A nanobody against a stress-response A/B barrel protein

The starting design is a 123-residue nanobody that sits against a mostly helical surface of a stress-response A/B barrel domain-containing protein. All structures and binding outcomes described here are computed predictions, not measurements.

Target sequence: MILRKQHEEKATPVLMHIVLFTLKKELDWTSEEVIDAERATHAHPNFIDEIKGWACGRNTTQREIAADFMVMGLFESRDDLNAYLIHPDHQAGVKKWQAIADWKVVDIELNSHSTLNRGLLARLNELTAVC

Starting design: EVQLVESGGGLVQPGGSLTLSCAASGFTSTPPIMAWYRQAPGKKRELVAGITKGGRTGYMDSVKGRFTISRDNAKNSVYLQMNSLRAEDTAVYYCATEYPRYPTPPDEPAGLWGQGTLVTVSS

This is the structural model for those sequences.
């Protein structure tokens, strides 16, 4: 029997956008500028429709190589990611972070065969669901 | 090989208009983002307006409603229509592409920037 692959729509790749922030000297999580930037970043999904998944959080370990804050976003296309990058709400957040941090970006393409249904995203859903 | 050339800057009175143009050459594919940045004397370079390959736009608050960005993907050109100009719009305007990079601060001027075109708004 020959398995005929159904016409699966060529899904646009889902993009995972990851940003690691390192606070500049003399700044920490008691600084109001830092807390303000954190709040703006947490709020981005409220204003930016292209964001289809969002997580951010503070580093909890003390290691020389550790960053201080992480942002992770999911986008349904590269054009959506690019629209997010130029969105005025995002740019207002960038301006706040520019004053207080340096950062590095990793963007990866996820495929439809990804184990993310049983990997990170599925596990996060299980761990945060209460019942 | 990759080259960005800005034009259209000049001296204009407050309330006046200018159109900036940027021609991009040497690209093998359509840039995913094209943008205008500006740098006033003594200030950091800041994003003024951006446009994606799909035509979605973003503007800084102080220019929203006065400036319009557009692009021609076939020509790899980007335009900035500037209306109702104010003295605070005086700056050198730079054309840029951010592919594959995040639109980050221009503290690193190497890469995909043009040489700039001066806009002066004065009475």
């Amino acid at each position: 029997m020959i398995l005929r692959k159904q016409h699966e729509e060529k899904a646009t790749p889902v993009l995972m956008h990851i940003v690691l922030f390192t606070l500049k000297k003399e700044l920490d999580w008691t600084s109001e500028e830092v807390i303000d930037a954190e709040r703006a970043t947490h709020a981005h999904p409220n204003f930016i429709d292209e964001i289809k998944g969002w997580a951010c959080g503070r580093n909890t370990t003390q290691r020389e190589i550790a960053a201080d804050f992480m942002v992770m976003g999911l986008f349904e296309s590269r054009d959506d990611l690019n629209a997010y990058l130029i969105h005025p709400d995002h740019q207002a957040g960038v301006k706040k972070w520019q004053a207080i941090a340096d950062w590095k970006v990793v963007d990866i393409e996820l495929n439809s065969h990804s184990t993310l249904n049983r990997g990170l995203l599925a596990r996060l859903n299980e761990l945060t669901a209460v019942c | 090989e990759v080259q960005l050339v800005e034009s259209g800057g000049g001296l204009v009175q407050p309330g006046g208009s200018l159109t900036l143009s940027c021609a991009a050459s040497g690209f093998t594919s359509t840039p995913p983002i094209m943008a205008w940045y500006r740098q006033a004397p003594g200030k950091k370079r800041e994003l003024v307006a951006g446009i994606t390959k799909g035509g979605r736009t973003g503007y800084m608050d102080s220019v929203k409603g006065r400036f319009t960005i557009s692009r021609d993907n076939a020509k790899n050109s980007v335009y900035l229509q500037m209306n109702s100009l104010r003295a605070e719009d005086t700056a050198v305007y730079y054309c840029a592409t951010e592919y594959p990079r995040y639109p980050t601060p221009p503290d690193e001027p190497a890469g995909l920037w043009g040489q700039g075109t001066l806009v002066t708004v004065s009475s």

Numbering is sequential along each chain rather than by an antibody scheme. The binder's CDR2 faces an acidic patch: R56 forms salt bridges with target E50, D79 and D80 and rests on A83, while binder T52 and the backbone of G54 hydrogen-bond to target D79. T52 also lies against target N82 and A83. In CDR1, I33 meets target N82 and I86, and framework residue L47 leans on target Q91. Every mutation is made in the binder, and each mutant is compared with the parent sequence, the best design up to that point.

P32D replaces a CDR1 proline that grazes target N82. When binding is modelled, the mutation helps, and it is carried forward. The aspartate makes only light contact with target R78 and N82. No salt bridge appears, but a negative charge near that arginine may provide some attraction.

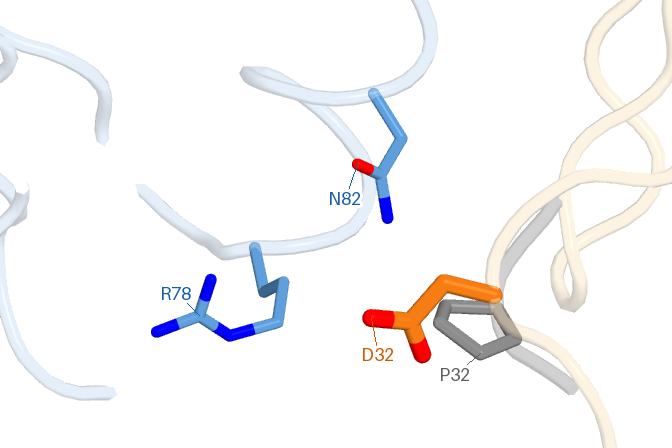
P32D near target R78 and N82, with the old side chain gray, the new one orange and target residues blue. Throughout, dashed lines are the polar contacts of just the one model drawn; the text counts only contacts that most of the models share.

T104A shortens a CDR3 threonine that brushes target V94, Q98 and W103. Predicted affinity is about the same, and the parent sequence stays. The alanine has no lasting contact with the target, which suggests that the threonine's glancing contacts contribute little.

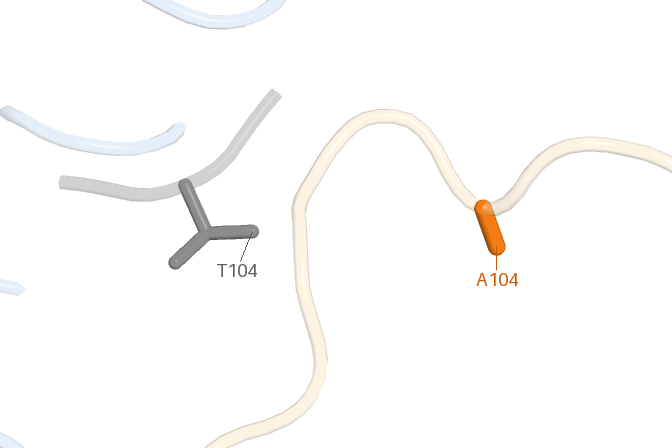
T104A, with the old binder laid onto the new pose and no target residue close enough to draw.

Consider R101S, which removes a CDR3 arginine that lies against target V105 and forms a salt bridge with target D107. It tends to leave predicted binding alone and is not kept. The serine retains neither contact. An exposed salt bridge often barely repays the cost of displacing water from its charges, which may be the case here.

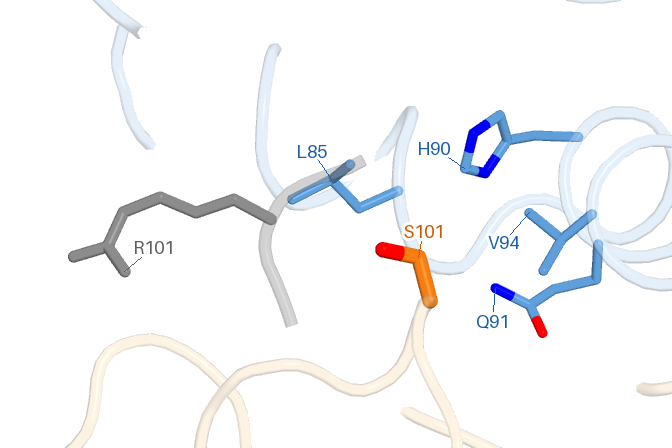
R101S with target L85, H90, Q91 and V94, the old binder overlaid on the new pose.

P103M changes a CDR3 proline that rests against target W103 and makes a backbone hydrogen bond to it. The complex is expected to be about as stable as before, so the proline stays. The methionine finds no steady partner, and the contact with the tryptophan appears dispensable in this setting.

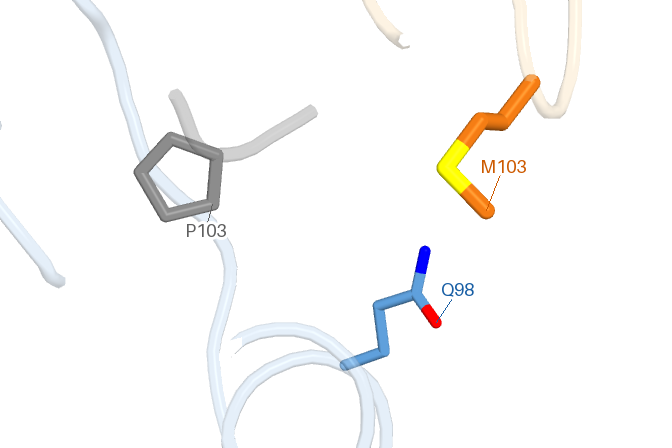
P103M near target Q98, with the old binder superposed on the new pose.

P106T replaces another CDR3 proline, which lies against target Q98. In the prediction it neither helps nor hurts binding, and the parent sequence is retained. The threonine makes no persistent contact, so this packing seems to add little at this stage.

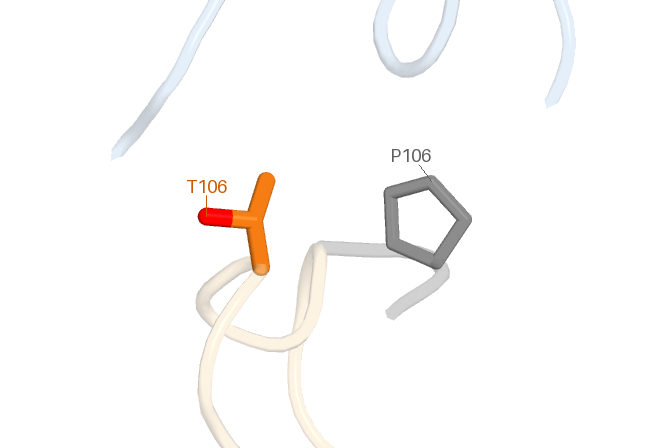
P106T, with the old binder overlaid on the new pose and no target residue within drawing range.

R56K/D107G alters the CDR2 arginine, which in the current parent pairs with target E50 and D80 and rests on A83, together with a CDR3 aspartate that has no steady contact. Predicted affinity improves, and both mutations are carried forward. The lysine keeps the arginine's contacts, while the backbone of binder G107 gains a hydrogen bond to target Q98. Lysine still complements the acidic patch, and glycine may let the loop bend toward the helix, but neither can be credited separately.

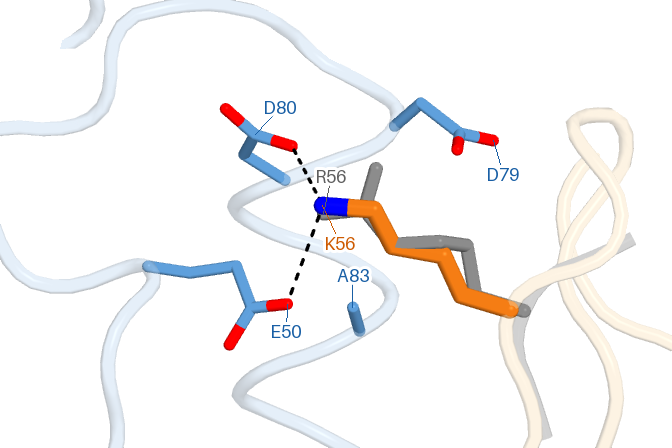
R56K beside target E50, D79, D80 and A83.

Now take K56L/G107H, which replaces both the lysine bridging target E50 and D80 and the glycine bonded to target Q98. Predicted binding is far worse, and the mutant is set aside. The leucine still meets target A83 but cannot form salt bridges, and the histidine lies against target Q98 without the backbone hydrogen bond. Leaving the acidic patch without its countercharge is a likely cost, though the histidine may share responsibility.

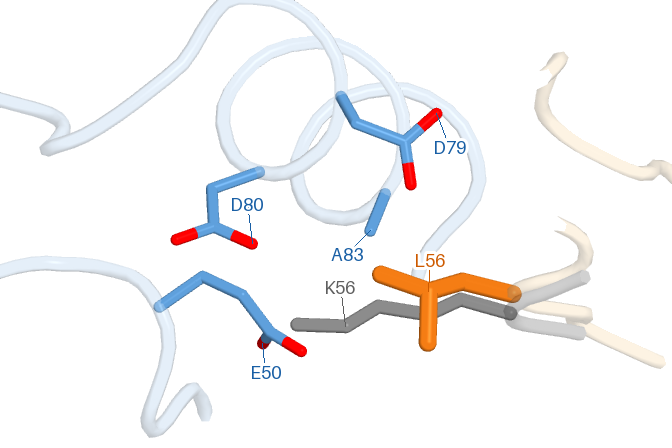
K56L beside target E50, D79, D80 and A83.

D32L puts a hydrophobic side chain in place of the aspartate that lightly touches target R78 and N82. It is expected to weaken the complex, so the aspartate remains. The leucine does settle against target R78. Since aspartate outperforms both proline and leucine, complementary charge probably matters more here than close packing.

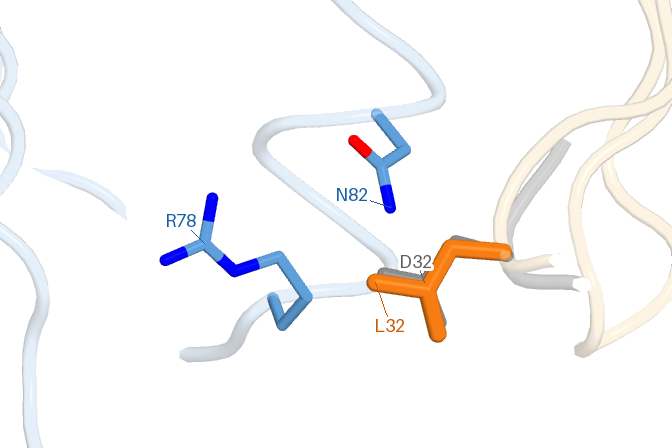
D32L near target R78 and N82.

P109L changes a CDR3 proline that has no stable contact with the target. Evaluated computationally, it helps binding and joins the parent sequence. The leucine nestles against target L85 and I86. The gain plausibly comes from shielding these aliphatic side chains from water, extending the hydrophobic contact made by binder I33.

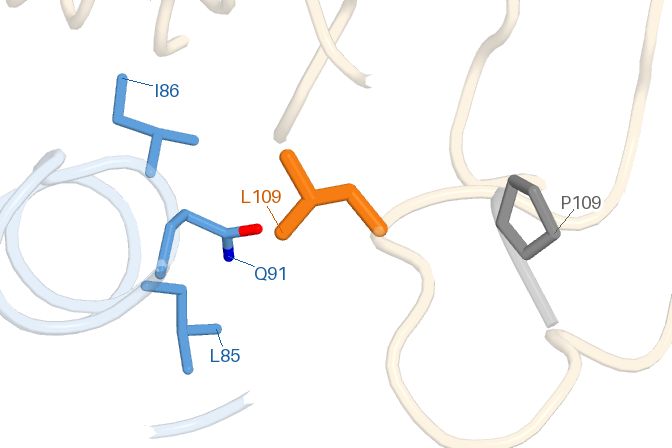
P109L with target L85, I86 and Q91, the old binder laid onto the new pose.

T52N replaces the CDR2 threonine that hydrogen-bonds to target D79 and fits against N82, A83 and I86. Computed affinity is reduced, and the threonine stays. The asparagine bonds to both the side chain and backbone of target D79 and lies against D79 and N82, but gives up A83 and I86. Binder K56 also loses its salt bridge to target D80. The added hydrogen bonding apparently fails to offset these losses.

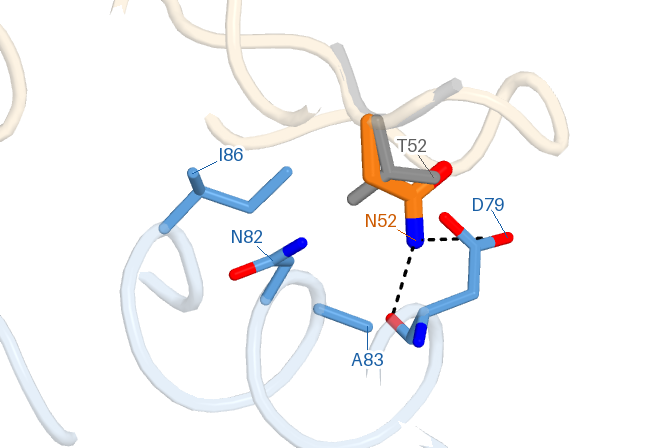
T52N among target D79, N82, A83 and I86.

Consider T52I, which keeps the threonine's branched shape but removes the hydroxyl that bonds to target D79. It tends to worsen predicted binding and is not adopted. The isoleucine contacts target D79, N82, A83 and I86 without that hydrogen bond, and the backbone bond from binder K53 to target D79 disappears too. Together with the asparagine result, this suggests a site that needs both compact size and a polar group.

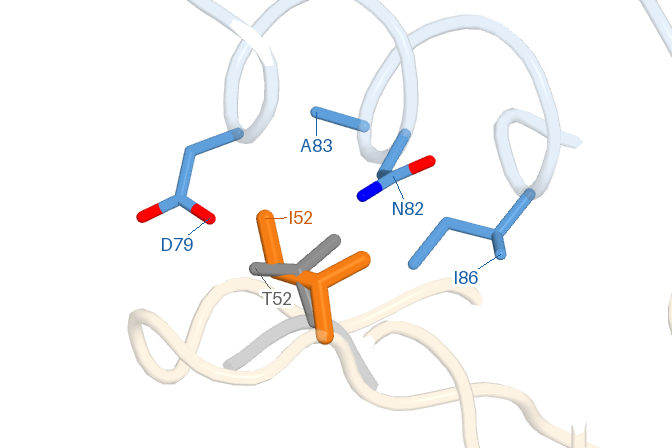
T52I among target D79, N82, A83 and I86.

K56G strips away the side chain that pairs with target E50 and D80 and rests on A83. The complex is expected to weaken, and the lysine is retained. The glycine only skims target D79 and I86. Because this mutation is made alone, it gives more direct support to the idea that the acidic patch favors a long, positively charged partner.

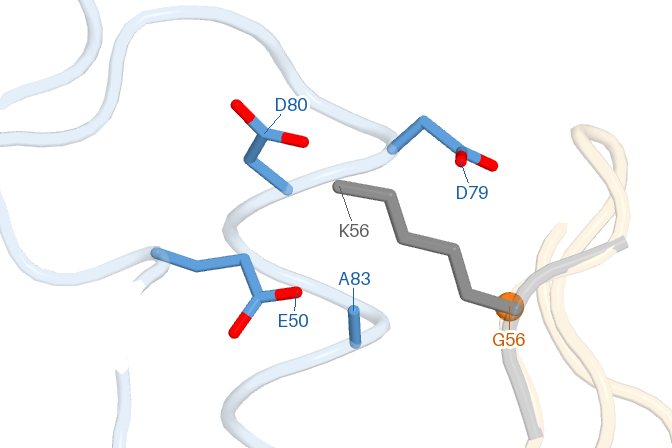
K56G beside target E50, D79, D80 and A83.

Y99D exchanges a CDR3 tyrosine, which has no steady target contact, for an acid. It neither helps nor hurts modelled binding and is not kept. The aspartate is equally unengaged, as would be expected of a position outside the interface.

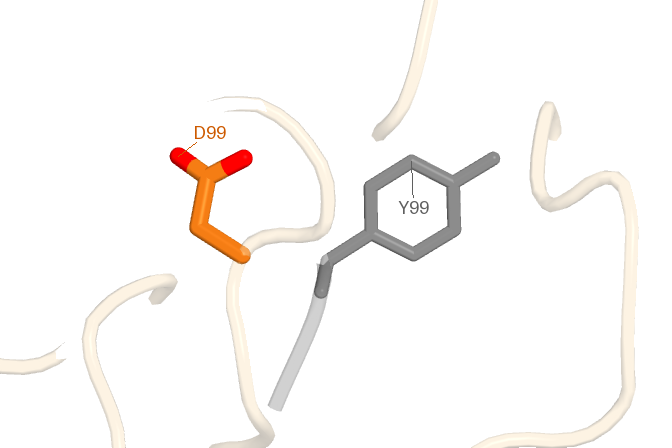
Y99D, with no target residue near enough to be drawn.

T57M lengthens a CDR2 residue that just reaches target I86. Predicted affinity is essentially unchanged, and the parent sequence stands. The methionine touches the same isoleucine just as lightly, so its extra hydrophobic surface seems to go unused.

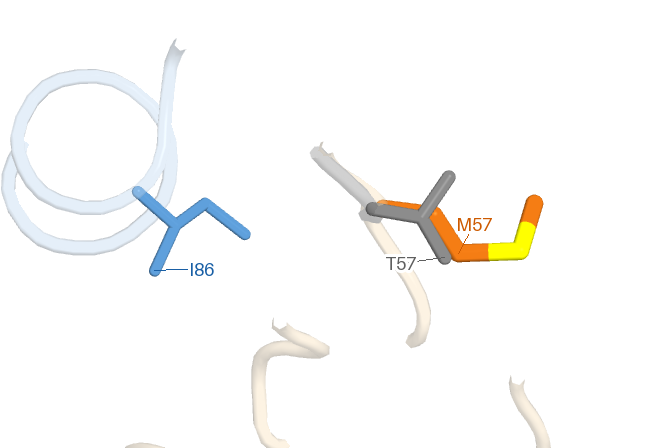
T57M near target I86.

Take Y59F/L109F, which puts phenylalanine in place of both a CDR2 tyrosine grazing target P88 and the leucine lying against target L85 and I86. The pair tends to worsen predicted binding, and neither mutation is kept. Binder F59 still grazes target P88, while F109 holds target I86 but loses L85. A flat ring may fit this patch less well than leucine does, although a cost from removing the tyrosine hydroxyl cannot be excluded.

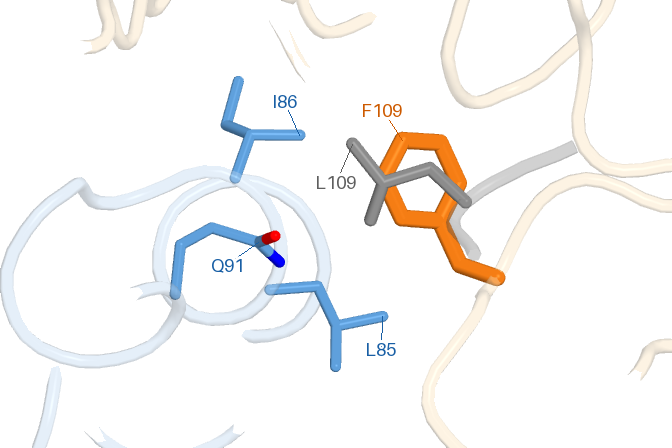
L109F with target L85, I86 and Q91.

K53A/G107H changes a CDR2 lysine whose backbone bonds to target D79, and the CDR3 glycine, which in this parent only brushes target V94, Q98 and W103. The pair is expected to weaken the complex greatly and is set aside. The alanine loses the hydrogen bond and keeps only faint contact with target D79. The histidine rests against target Q98 and makes a backbone hydrogen bond to it, so the contacts alone do not explain the size of the drop. G107H occurs in both mutants with large predicted losses, which casts suspicion on it, but it is never tested alone.

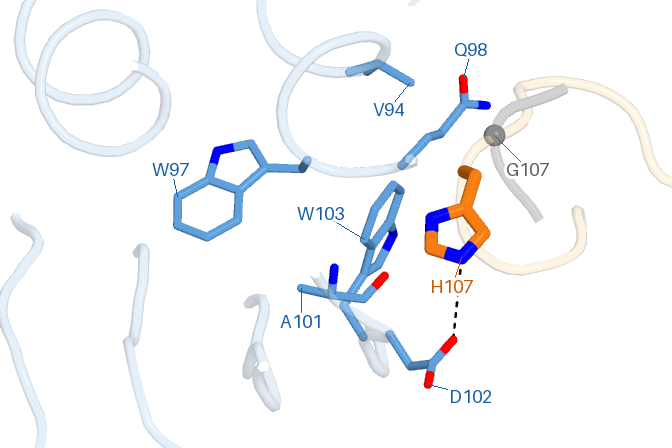
G107H with target V94, W97, Q98, A101, D102 and W103.

The best design of the series carries P32D/R56K/D107G/P109L. It is predicted to bind far better than the starting design, and its interface is modelled with confidence.

Final design: EVQLVESGGGLVQPGGSLTLSCAASGFTSTPDIMAWYRQAPGKKRELVAGITKGGKTGYMDSVKGRFTISRDNAKNSVYLQMNSLRAEDTAVYYCATEYPRYPTPPGELAGLWGQGTLVTVSS

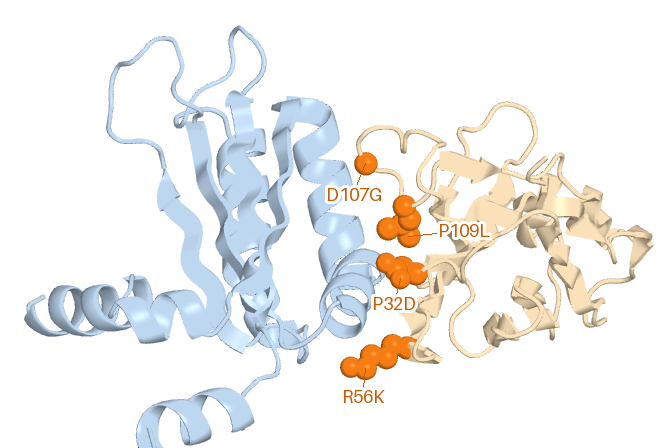
The final complex, with the target pale blue, the binder pale orange and side chains that differ from the start as orange spheres.

The predictions favor a binder that serves both the target's acidic patch and the hydrophobic stretch of helix beside it. In CDR2, this means a long cationic side chain at 56 to pair with target E50 and D80, a threonine at 52 to bond with target D79 while fitting against the helix, and a backbone at 53 and 54 placed to reach the same aspartate. Aliphatic side chains at binder 33 and 109 cover target L85 and I86, and an acid at binder 32 is favored near target R78. Binder L47 against target Q91 and a backbone hydrogen bond from binder P106 to target Q98 complete the interface. Glycine is the preferred choice at binder 107, though the evidence comes only from double mutants.

The predictions disfavor removing the charge at binder 56, placing asparagine or isoleucine at 52, and exchanging the acid at 32 for leucine. The pairs Y59F/L109F and K53A/G107H are also best avoided, with the share of each mutation unresolved. The substitutions tried at binder 57, 99, 101, 103, 104 and 106 make little difference to predicted binding.